A minibinder against the DNA/RNA-binding protein Alba

The binder covered an exposed β-strand edge and the neighbouring helix face of Alba, a DNA/RNA-binding protein from a Thermoprotei archaeon. All structures and binding effects described here came from computation, not measurement.

Target sequence: MESGNTVYIGKKPIIKYILACITLFHEGLNKITIKARGRSIERAINVVESLRKYYMSDIKVHDVRLGSEIVRSINGEPRRVSTITIYLIRNST

Starting binder, 76 residues: DEEEEEEEENEFYGNVKFNDKGMTEEQAQKAFDSLKKQFRKAMEANGESEEDIEEFEKALEKLKKGILDQIKELNQ

In the starting model, binder residues 11 to 18 paired backbone to backbone with Alba's strand from His62 to Ser68. The binder's two helices laid hydrophobic side chains over Val64 and Leu66 of that strand and Ile41 and Ile45 of the target helix. Each mutant was made from and compared with the baseline, meaning the best design so far.

Gln70Met, in the binder's second helix, was predicted to weaken binding greatly. The glutamine had rested against Alba's Lys60 and Val61 and hydrogen-bonded to the Val61 backbone. Methionine kept those neighbours and reached target Arg52, but could not form the bond. That loss, with reduced packing by binder Phe18 and Phe39, probably outweighed a new salt bridge from binder Glu73 to Arg52.

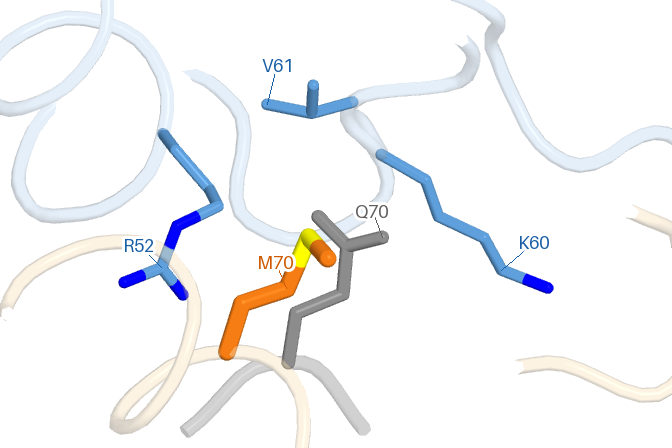
Gln70Met, with the old side chain in gray, the new one in orange, and target Arg52, Lys60 and Val61 in blue. In every panel, a dashed line is a polar contact in that particular model; the text goes by what most predictions agree on, which may be fewer bonds.

Tyr13Ala + Asn46Asp + Ile67Val was predicted to be very harmful. Binder Tyr13 had lain along Alba's Leu66, Gly67 and Ser68, while binder Asn46 met target Arg80 and Ile67 met target Val61. The mutant could not be placed reliably on Alba, so its contacts were unknown and no single mutation could be blamed.

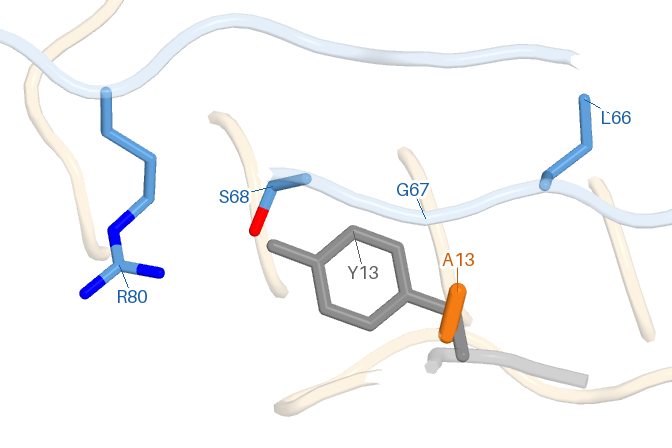
Tyr13Ala with target Leu66, Gly67, Ser68 and Arg80.

Phe56Tyr, in the second helix, was predicted to strengthen binding and became the baseline. Phenylalanine had touched Alba's Ile41, and tyrosine extended that contact to Gly38 and Ser82. The added hydroxyl plausibly suited the polar rim of this patch while the ring still covered the isoleucine.

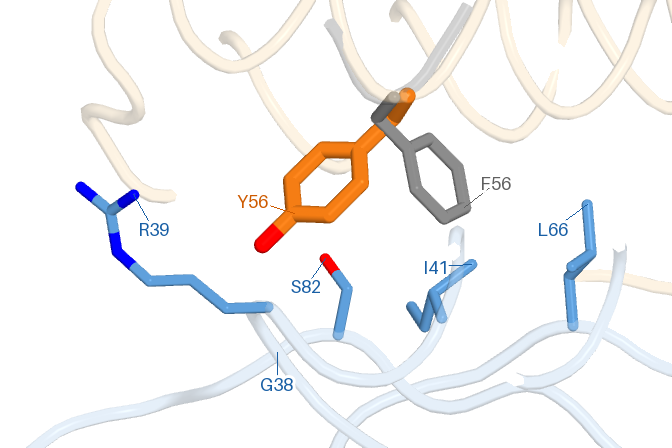
Phe56Tyr among target Gly38, Arg39, Ile41, Leu66 and Ser82.

Met43Ala + Asp52Asn + Leu60Ala was predicted to destabilize the complex severely. Binder Met43 and Asp52 had only grazed Alba's Ser82 and Arg39, whereas Leu60 sat against target Leu66. No dependable binding geometry emerged. Shortening two hydrophobic helix residues may have hollowed out the packing, although the lost charge could also have contributed.

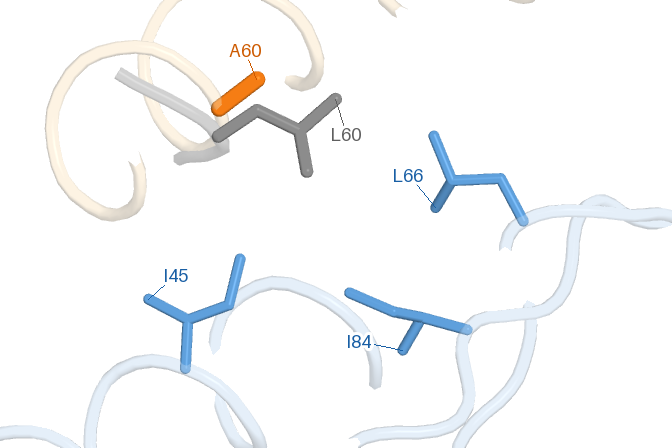
Leu60Ala overlaid on the baseline pose, with target Ile45, Leu66 and Ile84.

On the binder's pairing strand, Tyr13Ala + Asn15Arg + Val16Ala was predicted to weaken binding sharply. Tyr13 had hydrogen-bonded to Alba's Ser68, Asn15 to its Asp63, and the Val16 backbone to its Val64. The mutant's position on the target was uncertain. Removing the ring and putting an arginine beside target Arg65 were both plausible causes.

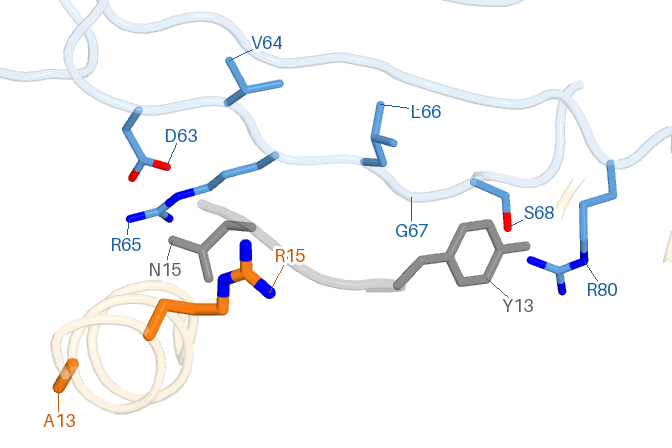
Tyr13Ala and Asn15Arg overlaid on the baseline pose, with target Asp63 through Ser68 and Arg80.

Glu11His + Lys17His + Tyr56Trp was predicted to be harmful. His11 kept the strand pairing but lost glutamate's salt bridge to Alba's Arg80. His17 added contact with target His62 and a hydrogen bond to Asp63, and Trp56 kept tyrosine's neighbours while bonding to the backbone of target Gly38. With so much retained or gained, the contacts did not explain the decline.

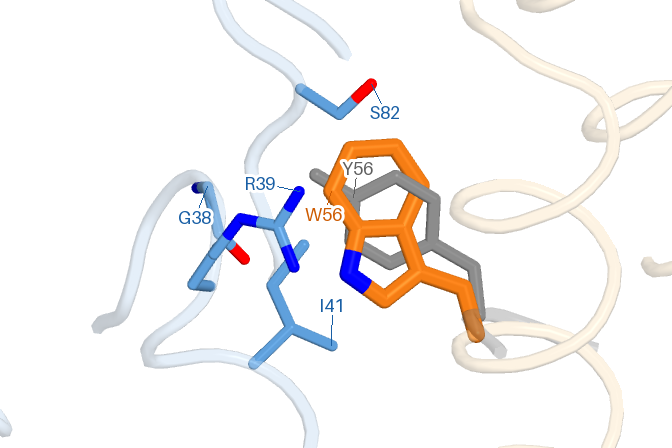
Tyr56Trp beside target Gly38, Arg39, Ile41 and Ser82.

A large loss of complex stability was predicted for Leu35Gln + Ala59Gln + Leu60Phe. The leucines, one from each binder helix, had converged on Alba's Leu66, and Ala59 had lain against target Glu42. The mutant gave no trustworthy bound model. Added polarity or bulk may have disrupted this snug layer, but the mutations were not tested separately.

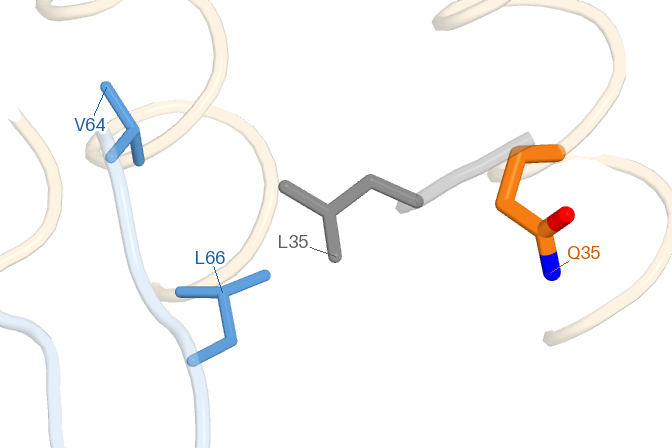
Leu35Gln overlaid on the baseline pose, near target Val64 and Leu66.

Glu11Pro + Val16Leu + Asn46Asp was predicted to weaken binding. Pro11 lost the backbone pairing with Alba's Ser68 and the salt bridge to Arg80, and nearby binder Glu9 came unpaired from target Ile70. Leu16 and Asp46 kept their predecessors' contacts. Proline lacks a backbone NH and fits strands poorly, making it a likely but unproven cause.

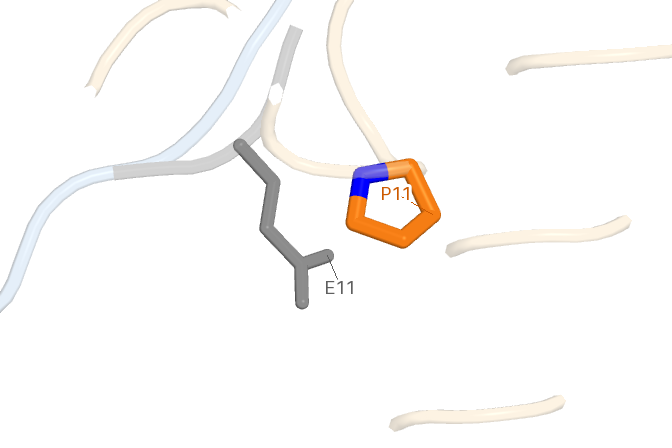
Glu11Pro, with the old binder overlaid on the new pose and no target residue near enough to draw.

Glu8Gly, in the loop before the binder's strand, was predicted to be helpful and was carried forward. Both residues hydrogen-bonded to Alba's Arg80 through their backbone, so the local contacts offered no explanation. Glycine may have let the loop settle more comfortably, and the distant binder Gln70 gained contact with target Arg52 and Val61.

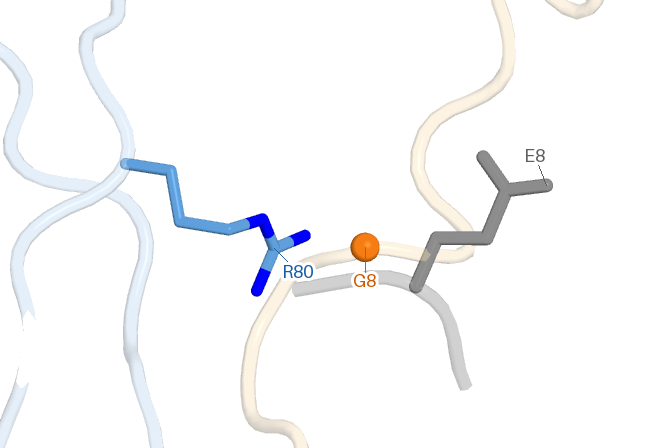
Glu8Gly next to target Arg80.

Asn46Ala, in the binder's first helix, was predicted to be highly harmful. Asparagine had leaned on Alba's Arg80, but alanine made no lasting target contact, and binder Glu48 lost its hydrogen bond to target Ser82. The position appeared to need a side chain long enough to reach the arginine.

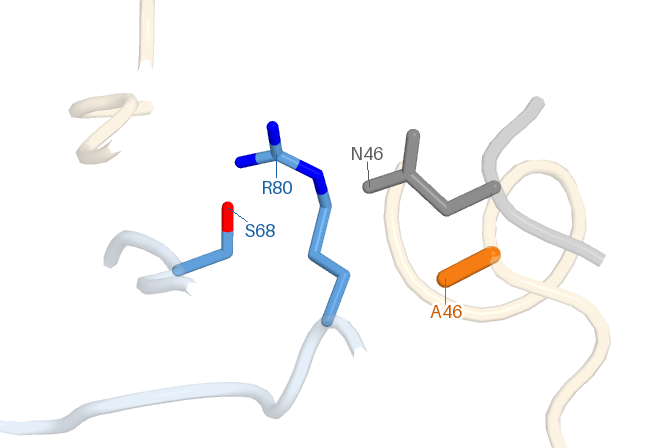
Binder Asn46Ala with target Ser68 and Arg80.

Glu11Ala + Val16Ala + Glu55Phe was predicted to stabilize the complex, and all three mutations entered the baseline. The alanines preserved backbone pairing with Alba's Ser68 and Val64, although the salt bridge from position 11 to target Arg80 disappeared. In the second helix, Phe55 exchanged a salt bridge with target Arg39 for packing against Arg39 and Glu42. A ring can cover the aliphatic parts of such charged side chains, which may have helped, but its contribution was not isolated.

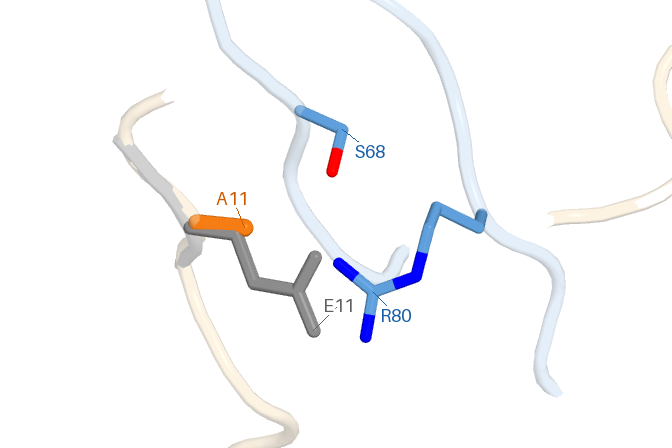
Glu11Ala alongside target Ser68 and Arg80.

Phe39Val, in the first helix, was predicted to weaken binding substantially. The ring had spanned Alba's Leu66 and Ser82, whereas valine reached only Leu66. Binder Tyr56 picked up contacts, but Asn15, Leu35 and Phe55 lost theirs with target Asp63, Val64 and Glu42, respectively. This suggested that the large side chain supported the wider interface.

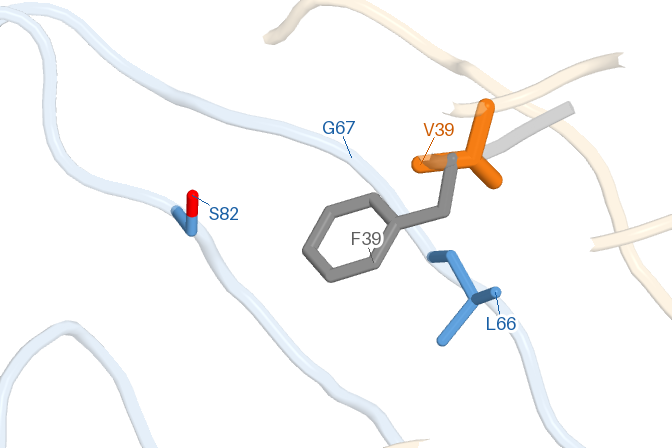
Phe39Val facing target Leu66, Gly67 and Ser82.

Asn19Ser, in the loop after the strand, was predicted to be harmless but was not kept. Serine gave up asparagine's contact with Alba's Lys60, and binder Phe18 slipped off target Val64. Neither contact seemed essential in this setting.

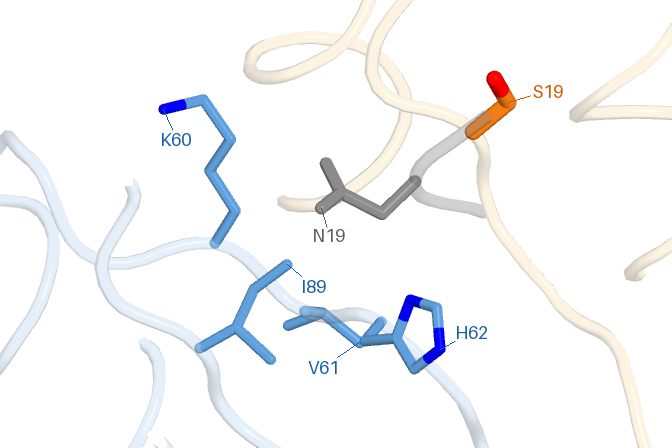
Asn19Ser near target Lys60, Val61, His62 and Ile89.

Binder Asn46Gln was predicted to leave binding about the same, and the baseline stood. Glutamine stayed against Alba's Arg80 and added a hydrogen bond to it. Set beside the alanine result, this suggested that reaching the arginine mattered more than bonding to it.

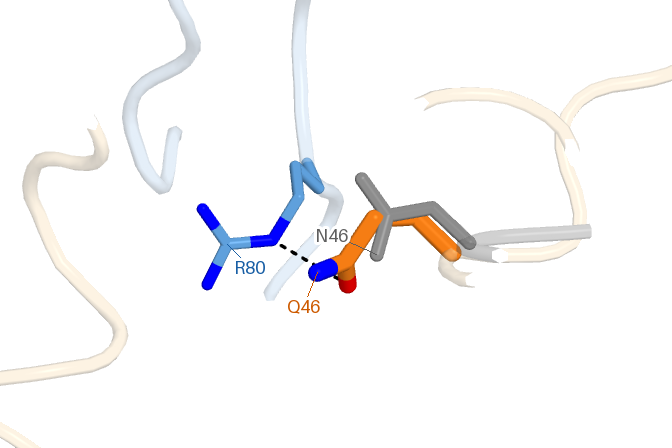
Binder Asn46Gln beside target Arg80.

Tyr13Trp was predicted to destabilize the complex greatly. Tryptophan retained the backbone pairing and the packing along Alba's Leu66 to Ser68, and even reached Ser82, but lost tyrosine's hydrogen bond to Ser68. The site probably depended on that hydroxyl, or accommodated the larger ring poorly.

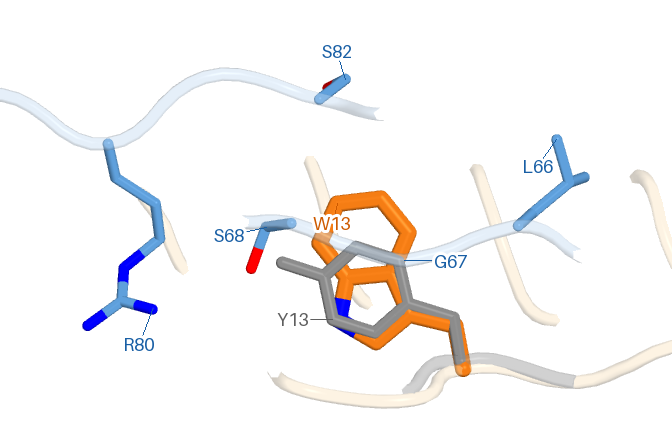
Tyr13Trp among target Leu66, Gly67, Ser68, Arg80 and Ser82.

Gly66Val, in the binder's second helix, was predicted to be neutral and was not adopted. Glycine had only brushed Alba's Glu49 and Arg52, while valine settled against Glu49. Binder Lys62 gained contact with target Ile45 and Glu49 but lost its salt bridge to Glu42, so the changes may have cancelled.

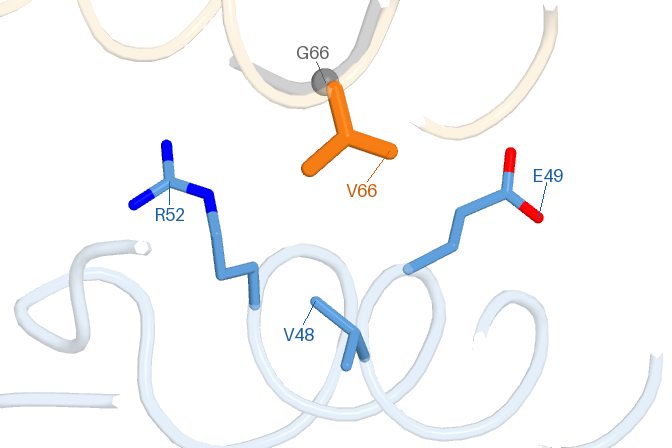
Gly66Val opposite target Val48, Glu49 and Arg52.

For Glu4Ser, near the binder's N terminus, essentially no change in binding was predicted, and the baseline remained. Neither residue held on to Alba. Shifts far away, around binder Lys62 and Gly66, had no evident link to the mutation.

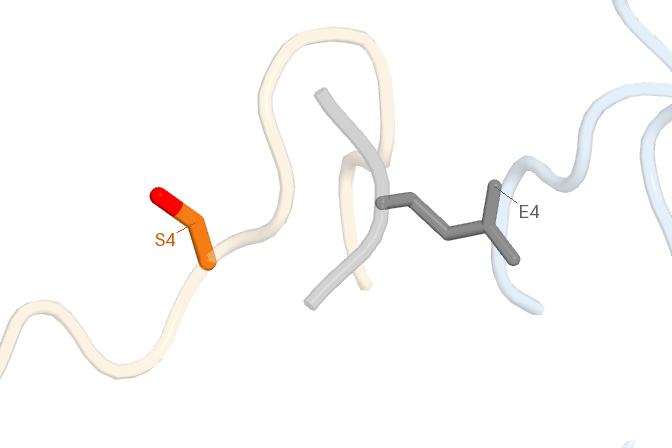
Glu4Ser, with the old binder overlaid on the new pose and no target residue within drawing range.

Glu7Leu was predicted to be harmless, with no gain to carry forward. The glutamate had no persistent partner, whereas leucine paired with the backbone of Alba's Ile70 and touched Ile70 and Arg72. Binder Glu4 and Glu5 also engaged the target, but Glu6 came close to target Glu69, and that repulsion may have offset the added contact.

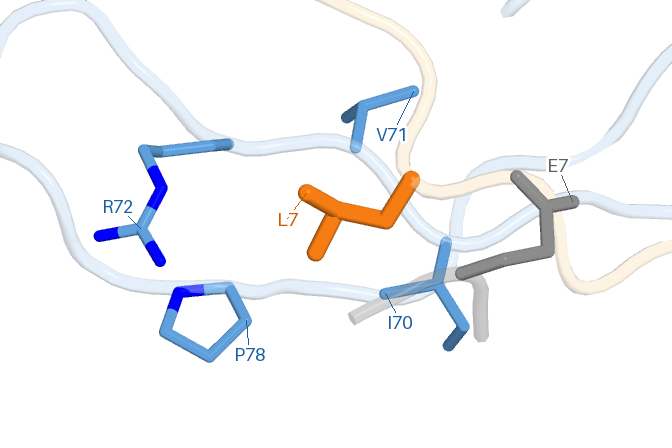
Glu7Leu with target Ile70, Val71, Arg72 and Pro78.

The best design overall carried Glu8Gly + Glu11Ala + Val16Ala + Glu55Phe + Phe56Tyr. It was predicted to bind far better than the starting binder, and its interface was modelled with confidence.

Final sequence: DEEEEEEGENAFYGNAKFNDKGMTEEQAQKAFDSLKKQFRKAMEANGESEEDIEFYEKALEKLKKGILDQIKELNQ

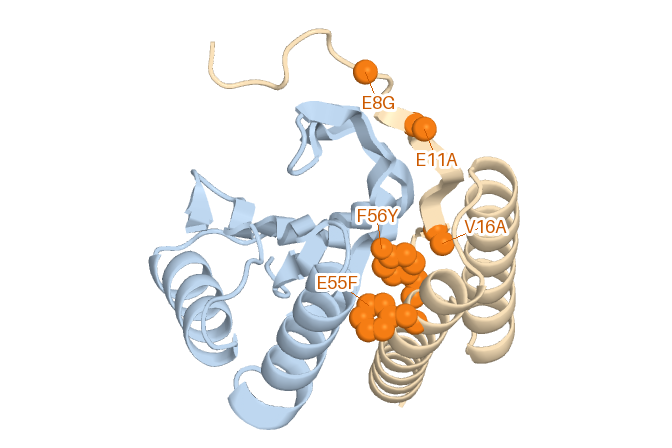
The whole final complex, with Alba in pale blue, the binder in pale orange and the side chains that differ from the start as orange spheres.

The predictions favored a binder strand paired along Alba's His62 to Ser68, with tyrosine at binder position 13 supplying both a ring and a hydrogen bond. Positions 11 and 16 worked through their backbones, and alanine sufficed at both alongside Phe55. Glycine was preferred to glutamate at loop position 8. In the binder's helices, the favored side chains were a large hydrophobic ring at 39, tyrosine at 56, an amide at 46 long enough to reach target Arg80, and glutamine at 70 to bond with the backbone of target Val61. Binder Leu35, Leu60 and Leu63 covered Alba's hydrophobic patch at Ile45, Val64 and Leu66, although none was tested alone.

The predictions argued against shrinking binder residues 39 or 46 and against trading the hydrogen bonds of Tyr13 or Gln70 for more nonpolar contact. Less certainly, since the evidence came from combined mutations, they disfavored proline in the pairing strand and changes to the leucines over target Leu66. Extra contacts at the margins, from binder positions 7 and 66, brought no predicted benefit.